# Mutations in a nanobody modelled against a Sphingomonas EthD family reductase

A lone aromatic residue, a phenylalanine, marked the site on this EthD family reductase from Sphingomonas. It lay on a strand that, with a helix and the connecting loop, made up most of the surface facing the nanobody.

Target sequence: MITVTITYPNVEGATFDWGYYQRVHLPMVGQKLSPFGLTMASVFRGVDTAGGGKPQFIAMCLLTFADEQSGRNAMESEGAGELGKDVAKFTNIQPVVQFNKPID

Starting nanobody: QVQLQESGGGLVEAGGSLRLSCLGSGLTRPLDRMGWFRQAPGKEREFVASIIESLGSINYADSVKGRFTISRDNAKNTVYLQMSSLKPEDTAVYYCAGSRRLSAPVWGQGTQVTVSS

Backbone model:
């Protein structure tokens, strides 16, 4: 299995429309990427750091696929391209996308 | 611990309907995702439908849109797949799958659906 992380760094001047993200963007993620074998999703709002400072990430989205090829196919899909274009509708942040494997 | 058990498969004529059920047991919390996959002989397992609460989405493969409906009964820890306008191409073993956030998915044993022409 493979987990794709999409993180939104809390850069100076960052804006983030939570209403649009939750009501429009996240459902579209499910609809566009589920055909590629999406098996788990987790989404987090940044709160603070352990030292009590501002969060380093405003939001984080973790998407798990059954295998590495499925996750890569999902992120190369037309639907992923549409999701990428939709980012500008809720944030000025450039998300960081990373592929991750479980330790073992 | 968590187990998924499918039921409702069988033989049906083309154009007919079936309702699949998937009962979850061993659950201390509801699963975030529940859904259906299918596998025809000699083919790869393919996505059919899912409900993902963390994304607020109900999702279908293009091949089943308008014909299949997924629904969930949280009180019974059960997910359903209502299949209508069935085609011979829908013949497969149907698997239920579910997961919590940050957990590996759990799979059912599968139920056979056979659509005759």
């Amino acid at each position: 299995m493979i987990t794709v992380t999409i993180t939104y760094p809390n850069v100076e001047g960052a804006t983030f429309d939570w209403g649009y993200y939750q009501r429009v963007h996240l459902p579209m993620v499910g609809q566009k990427l589920s055909p590629f074998g999406l098996t788990m999703a987790s989404v987090f709002r940044g709160v603070d750091t352990a030292g009590g400072g501002k969060p380093q990430f405003i939001a984080m989205c973790l998407l798990t696929f059954a295998d590495e090829q499925s996750g890569r196919n999902a992120m190369e899909s037309e639907g992923a391209g549409e999701l990428g274009k939709d980012v500008a509708k809720f944030t000025n942040i450039q998300p960081v996308v990373q592929f991750n494997k479980p330790i073992d | 611990q968590v187990q998924l058990q499918e039921s409702g498969g069988g033989l049906v004529e083309a154009g007919g309907s079936l309702r699949l059920s998937c009962l979850g047991s061993g659950l201390t919390r509801p699963l975030d995702r529940m859904g259906w996959f299918r596998q025809a002989p000699g083919k790869e397992r393919e996505f059919v439908a899912s409900i993902i609460e963390s994304l607020g989405s109900i999702n279908y493969a293009d091949s089943v849109k308008g014909r299949f409906t997924i629904s969930r009964d949280n009180a019974k820890n059960t997910v359903y797949l209502q299949m209508s306008s069935l085609k011979p191409e829908d013949t497969a073993v149907y698997y239920c799958a579910g997961s919590r956030r940050l957990s590996a998915p759990v799979w059912g044993q599968g139920t056979q659906v056979t659509v005759s022409s």

All complexes were computational models, and all outcomes were predicted from them rather than measured. Numbering ran sequentially along each chain, without an antibody scheme. Each mutant was made from and compared with the working design, the best so far.

## S to I at position 54, L to I at position 55

This CDR2 mutant came out far behind the starting nanobody in the prediction. Binder S54 had hydrogen-bonded to the backbone of target A41, while binder L55 rested against target L26 and A41. An isoleucine side chain cannot make that bond, but the mutant could not be placed reliably, leaving the cause open.

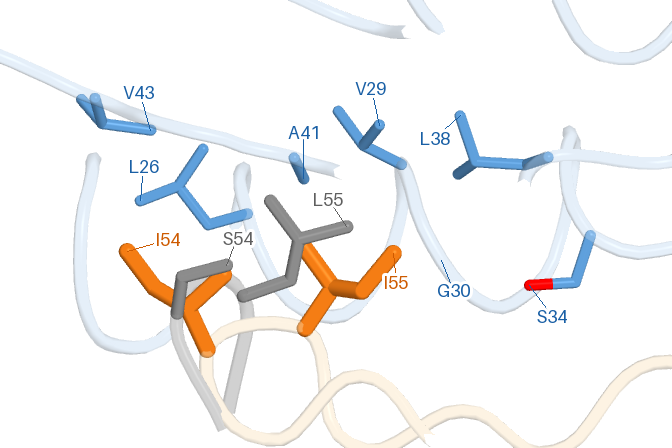
Isoleucines at positions 54 and 55 near target L26 and A41, with old side chains gray, new ones orange and target residues blue. The close-ups each come from a single predicted structure, whose polar contacts are dashed; a bond that most other predictions lack is treated as absent in the text.

## L to F at position 55, S to W at position 57, L to Y at position 102

The prediction put this mutant far behind. The original residues had met target L26 and A41, P27, and F44, respectively. Three larger aromatics may have crowded the interface, although no dependable model emerged to show it.

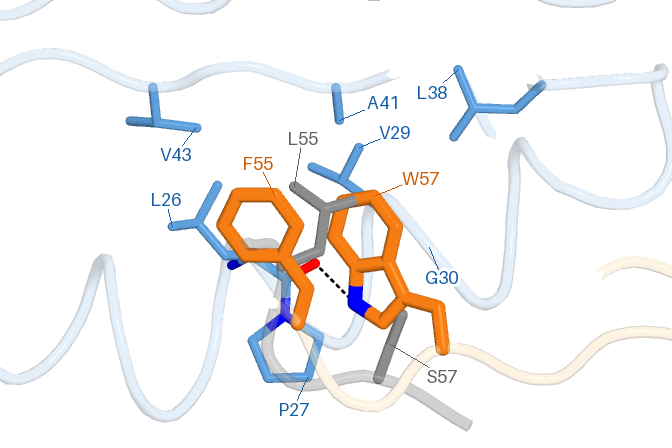
Phenylalanine at position 55 and tryptophan at position 57, with target L26, P27 and A41.

## S to T at position 54, G to N at position 56

This pair came out ahead and became the working design. Binder T54 lay against target S42 and V43 instead of bonding to A41, while binder N56, like the glycine, only grazed target P27. Binder F37 and I52 lost their contacts with target G37 and L38. Neither mutation could be credited alone.

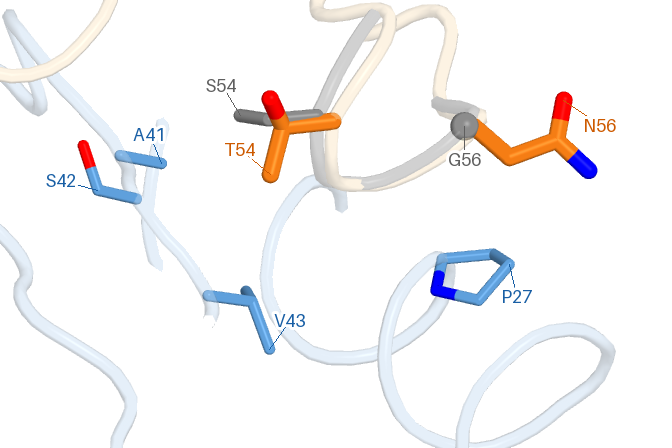
Threonine at position 54 and asparagine at position 56, with target P27, S42 and V43.

## S to K at position 103

Lysine at this CDR3 position fell behind in the prediction. The serine had brushed target M40, and the lysine scarcely reached target M1. Binder L102 lost its contact with target F44, which may have outweighed new contacts from binder D32 to target M40 and binder T54 to the A41 backbone.

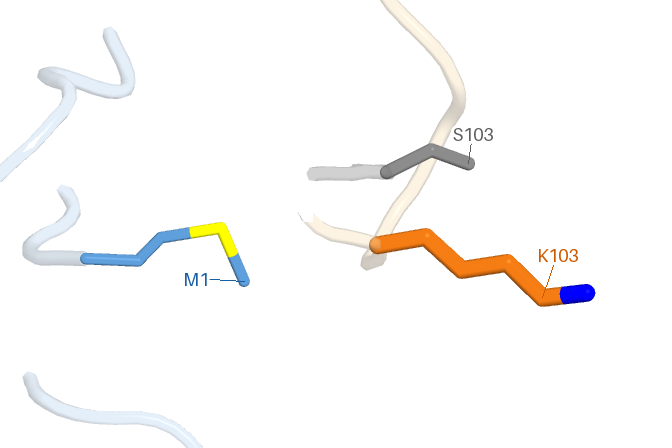
Lysine at position 103 near target M1, with the old binder overlaid on the new pose.

## N to W at position 56

The tryptophan mutant came out far behind. Binder N56 had made only glancing contact with target P27, and the mutant yielded no trustworthy complex. With so little contact to lose, the large ring may instead have crowded the target helix or distorted CDR2.

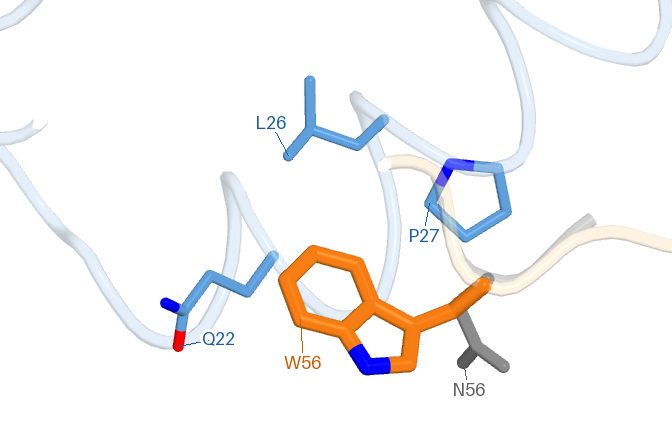
Tryptophan at position 56, with target Q22, L26 and P27.

## R to F at position 33, R to K at position 101

Together these mutations came out far ahead, and both were kept. In CDR1, binder F33 retained the arginine's packing against target T39 but gave up its hydrogen bond to the L38 backbone. Binder K101 stayed peripheral, near target M40 and S42. Elsewhere, binder D32 met target M40, binder I52 regained target L38, and binder T54 traded its S42 and V43 contacts for the A41 bond. An uncharged side chain may have suited this largely nonpolar patch, though the two mutations were not separated.

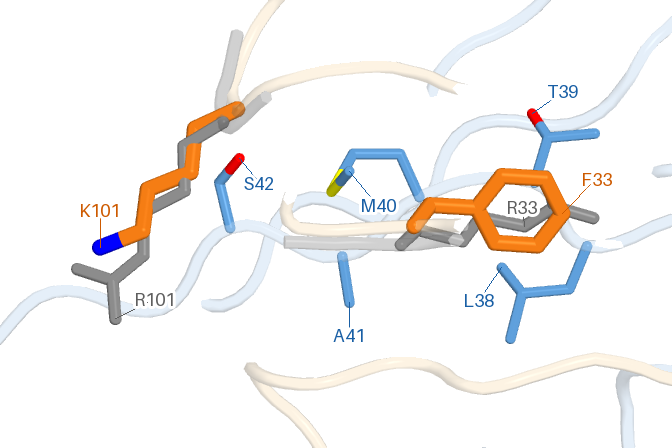
Phenylalanine at position 33 and lysine at position 101, along target L38 to S42.

## F to L at position 33, L to V at position 55, N to R at position 59

This mutant landed far behind, with no reliable placement on the target. Binder F33 had contacted target T39, L55 had sat against target L26, V29 and A41, and N59 had hydrogen-bonded to target S34 and the Q31 backbone. A shorter valine or a long, charged arginine could each have spoiled the fit along the helix.

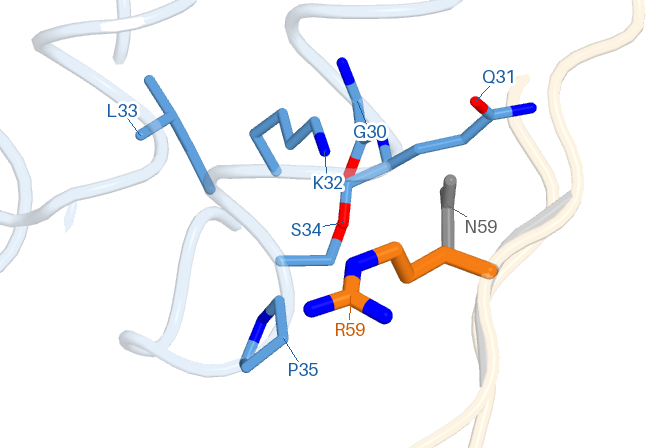
Arginine at position 59 near target G30, Q31 and S34, with the mutant overlaid on the earlier pose.

## T to L at position 54

Leucine alone put the design far behind in the prediction. The threonine's hydrogen bond to the target A41 backbone disappeared, and the leucine merely skimmed target L26, M40, A41 and S42. This suggested a position suited to a small hydroxyl-bearing side chain.

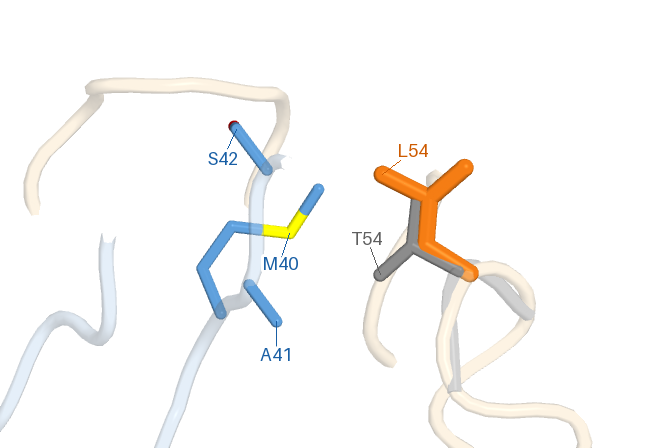
Leucine at position 54, with target M40, A41 and S42.

## N to Q at position 59

The glutamine mutant came out far behind. It still lay against target G30, Q31 and S34, but both of the asparagine's hydrogen bonds were gone. Binder S57 also lost target P27, and binder S99 lost its bond to the target T39 backbone. One extra methylene apparently carried the amide out of register with its partners.

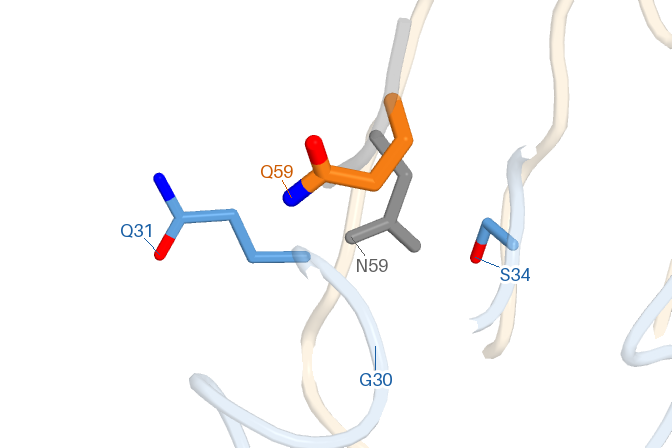
Glutamine at position 59, with target G30, Q31 and S34.

## R to D at position 100

This CDR3 charge reversal came out ahead and was carried forward. Both residues made only marginal contact with target M40, so direct contacts did not explain the gain. Binder A104 reached target M1, binder D32 lost target M40, and binder T54 returned from the A41 bond to packing against target S42 and V43.

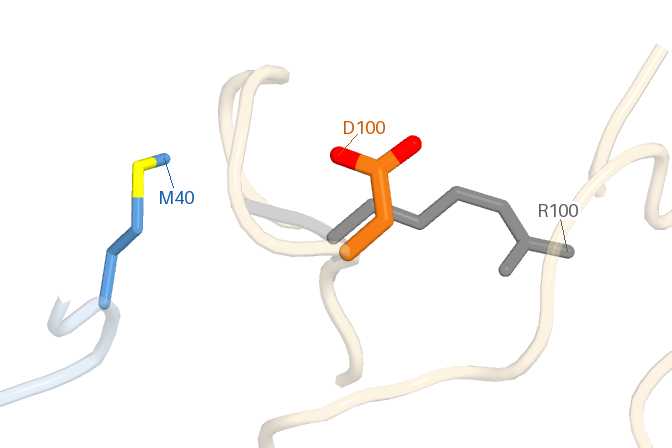
Aspartate at position 100 beside target M40.

## D to P at position 32, L to T at position 55

The prediction placed this pair behind. Binder P32 packed against target M40, where the aspartate had only brushed A41. Binder T55 kept target L26 and gained G30 but lost V29 and A41, and among other shifts binder S57 left target P27. The smaller, more polar threonine may have filled the hydrophobic space between helix and strand less well.

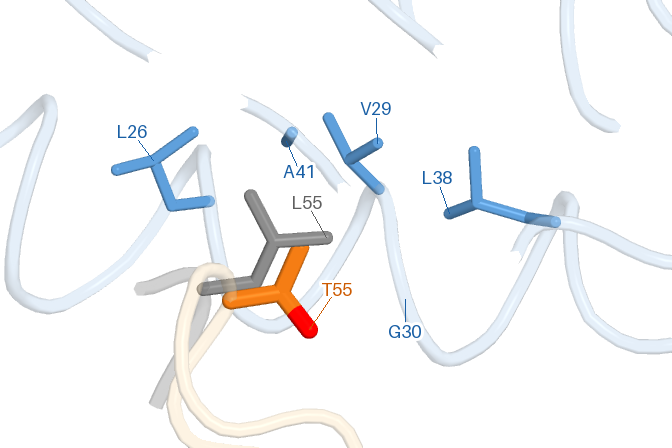
Threonine at position 55, with target L26, V29, G30 and A41.

## T to S at position 54

Serine came out about level, and the working design kept threonine. Binder S54 held on to target A41 and bonded to its backbone but lacked the threonine's contacts with S42 and V43. The methyl group therefore seemed dispensable.

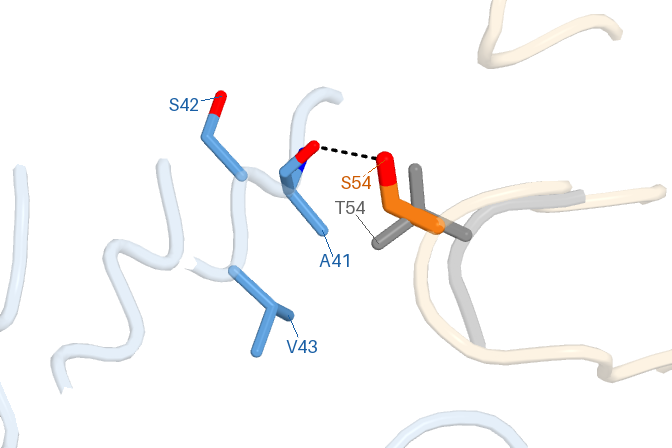
Serine at position 54, with target A41, S42 and V43.

## F to L at position 33, S to R at position 103

This mutant finished roughly even in the prediction and was not adopted. Binder L33 covered target T39 as the phenylalanine had, position 103 still barely reached target M40, and binder S99 gained contact with M40. An aromatic ring thus appeared unnecessary at position 33, pointing to positions 55 or 59 for the earlier setback involving L33.

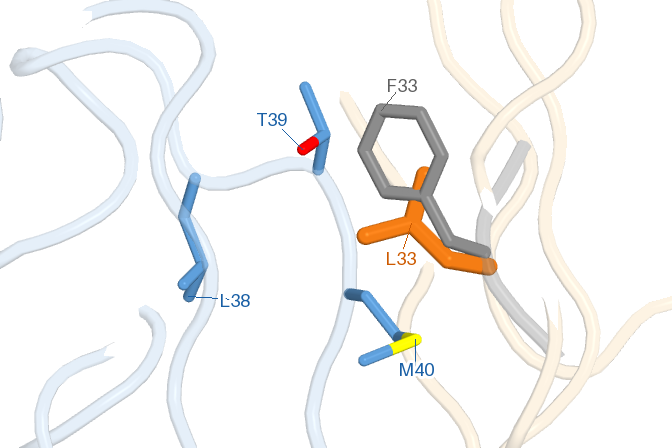
Leucine at position 33, with target L38, T39 and M40.

## L to F at position 55, S to H at position 57, S to V at position 99

These mutations came out far behind, and no credible complex was obtained. Valine removed the hydroxyl from binder S99, which had bonded to the target T39 backbone. The two rings added bulk where the binder had met target L26, V29, A41 and P27. Either effect could have been responsible.

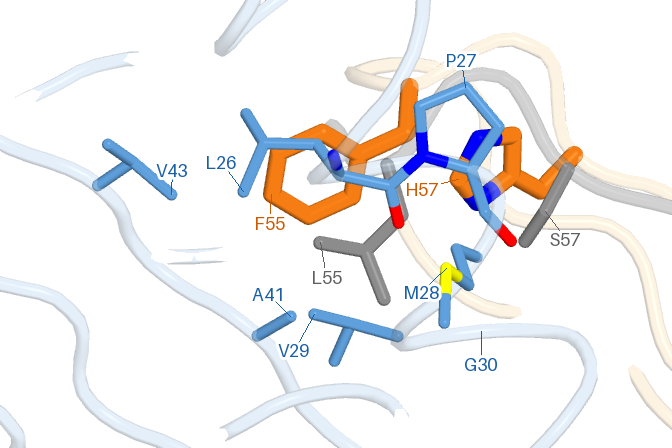
Phenylalanine at position 55 and histidine at position 57 near target L26 and P27, overlaid on the earlier pose.

## D to I at position 32, L to F at position 55, S to I at position 57

This combination also fell far behind, its placement uncertain. Binder D32 had hardly touched target A41, whereas L55 and S57 had packed against the target helix. Every mutant containing F55 fared similarly, but each also enlarged position 57, so the two effects could not be separated.

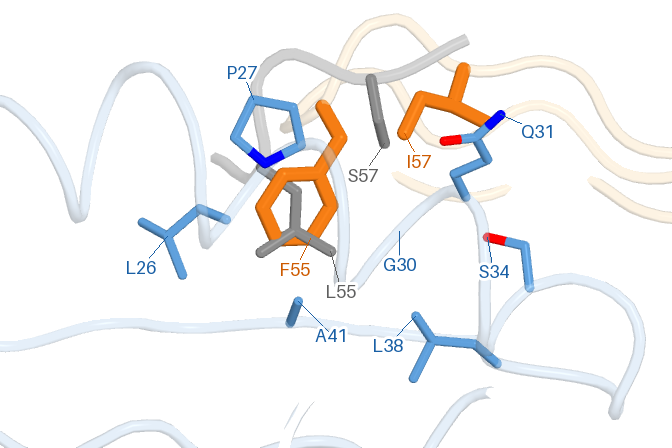
Phenylalanine at position 55 and isoleucine at position 57, with target L26, P27 and A41.

## D to F at position 100, S to R at position 103, A to G at position 104

This CDR3 mutant came out ahead and became the working design. Binder positions 100 and 103 still only grazed target M40, and G104 lost the alanine's packing against target M1. The new contacts came from neighbours: binder S99 met target M40, and binder L102 met target S42 and F44. The mutations may jointly have let the loop settle against the strand.

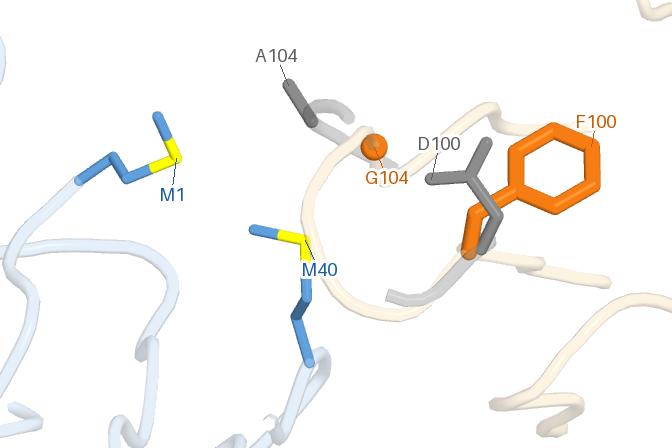
Phenylalanine at position 100 and glycine at position 104, with target M1 and M40.

## F to S at position 33, T to S at position 54, G to R at position 104

The prediction left this mutant far behind. Binder S33 replaced packing on target T39 with a bond to its backbone and a contact with M40. Binder S54 bonded to target A41, and R104 reached target M1. However, binder F37 lost target T39, and binder S99 lost both its T39 bond and its M40 contact. Because S54 alone had been neutral, position 33 or 104 was the likelier cause.

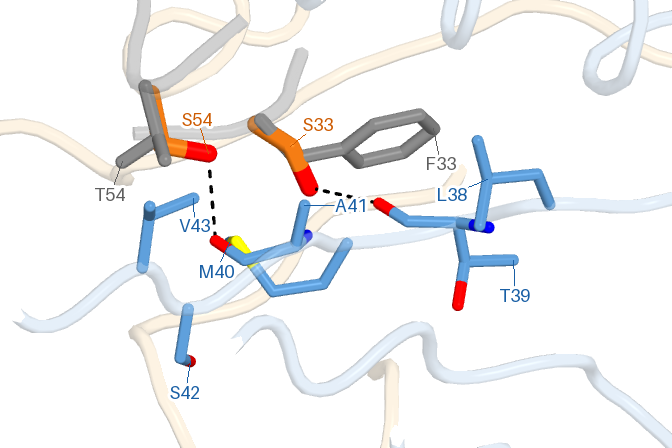
Serines at positions 33 and 54, along target L38 to V43.

## The final design and what the predictions favored

Best design overall: QVQLQESGGGLVEAGGSLRLSCLGSGLTRPLDFMGWFRQAPGKEREFVASIIETLNSINYADSVKGRFTISRDNAKNTVYLQMSSLKPEDTAVYYCAGSFKLRGPVWGQGTQVTVSS

It came out far ahead of the starting nanobody in the prediction, with a confidently modelled interface. It carried the new residues F33, T54, N56, F100, K101, R103 and G104.

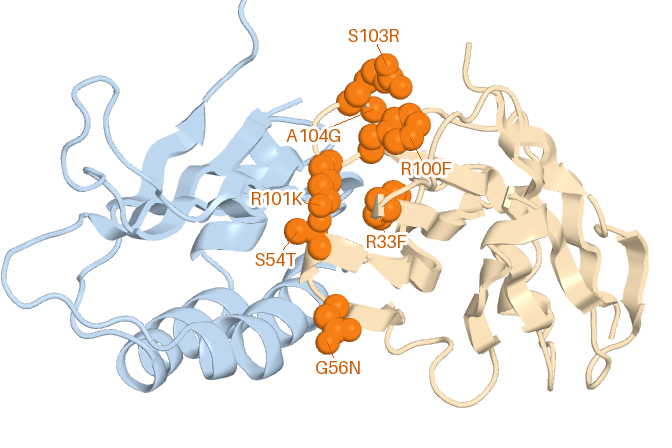
The whole final complex, with the target pale blue, the binder pale orange and side chains that differ from the start as orange spheres.

Along the target helix, the predictions favored keeping binder N59 for its bonds to target Q31 and S34, leucine at position 55 against target L26, V29 and A41, and a small serine at position 57 beside target P27. Evidence for positions 55 and 57 came only from combined mutations. Binder F47, in the framework, covered target S34 and P35, and binder I52 covered target L38.

Along the strand, they favored serine or threonine at binder position 54 and, apparently, a hydrophobic phenylalanine or leucine at position 33, which joined binder F37 and P105 around target T39. Binder S99 bonded to the T39 backbone, K101 made a backbone hydrogen bond with target S42, and L102 rested on target S42 and F44. Peripheral CDR3 positions 100, 103 and 104 offered room for variation, though not every change there helped.

The predictions argued against lengthening binder N59, placing large hydrophobic residues at positions 54 or 56, or enlarging positions 55 and 57 together.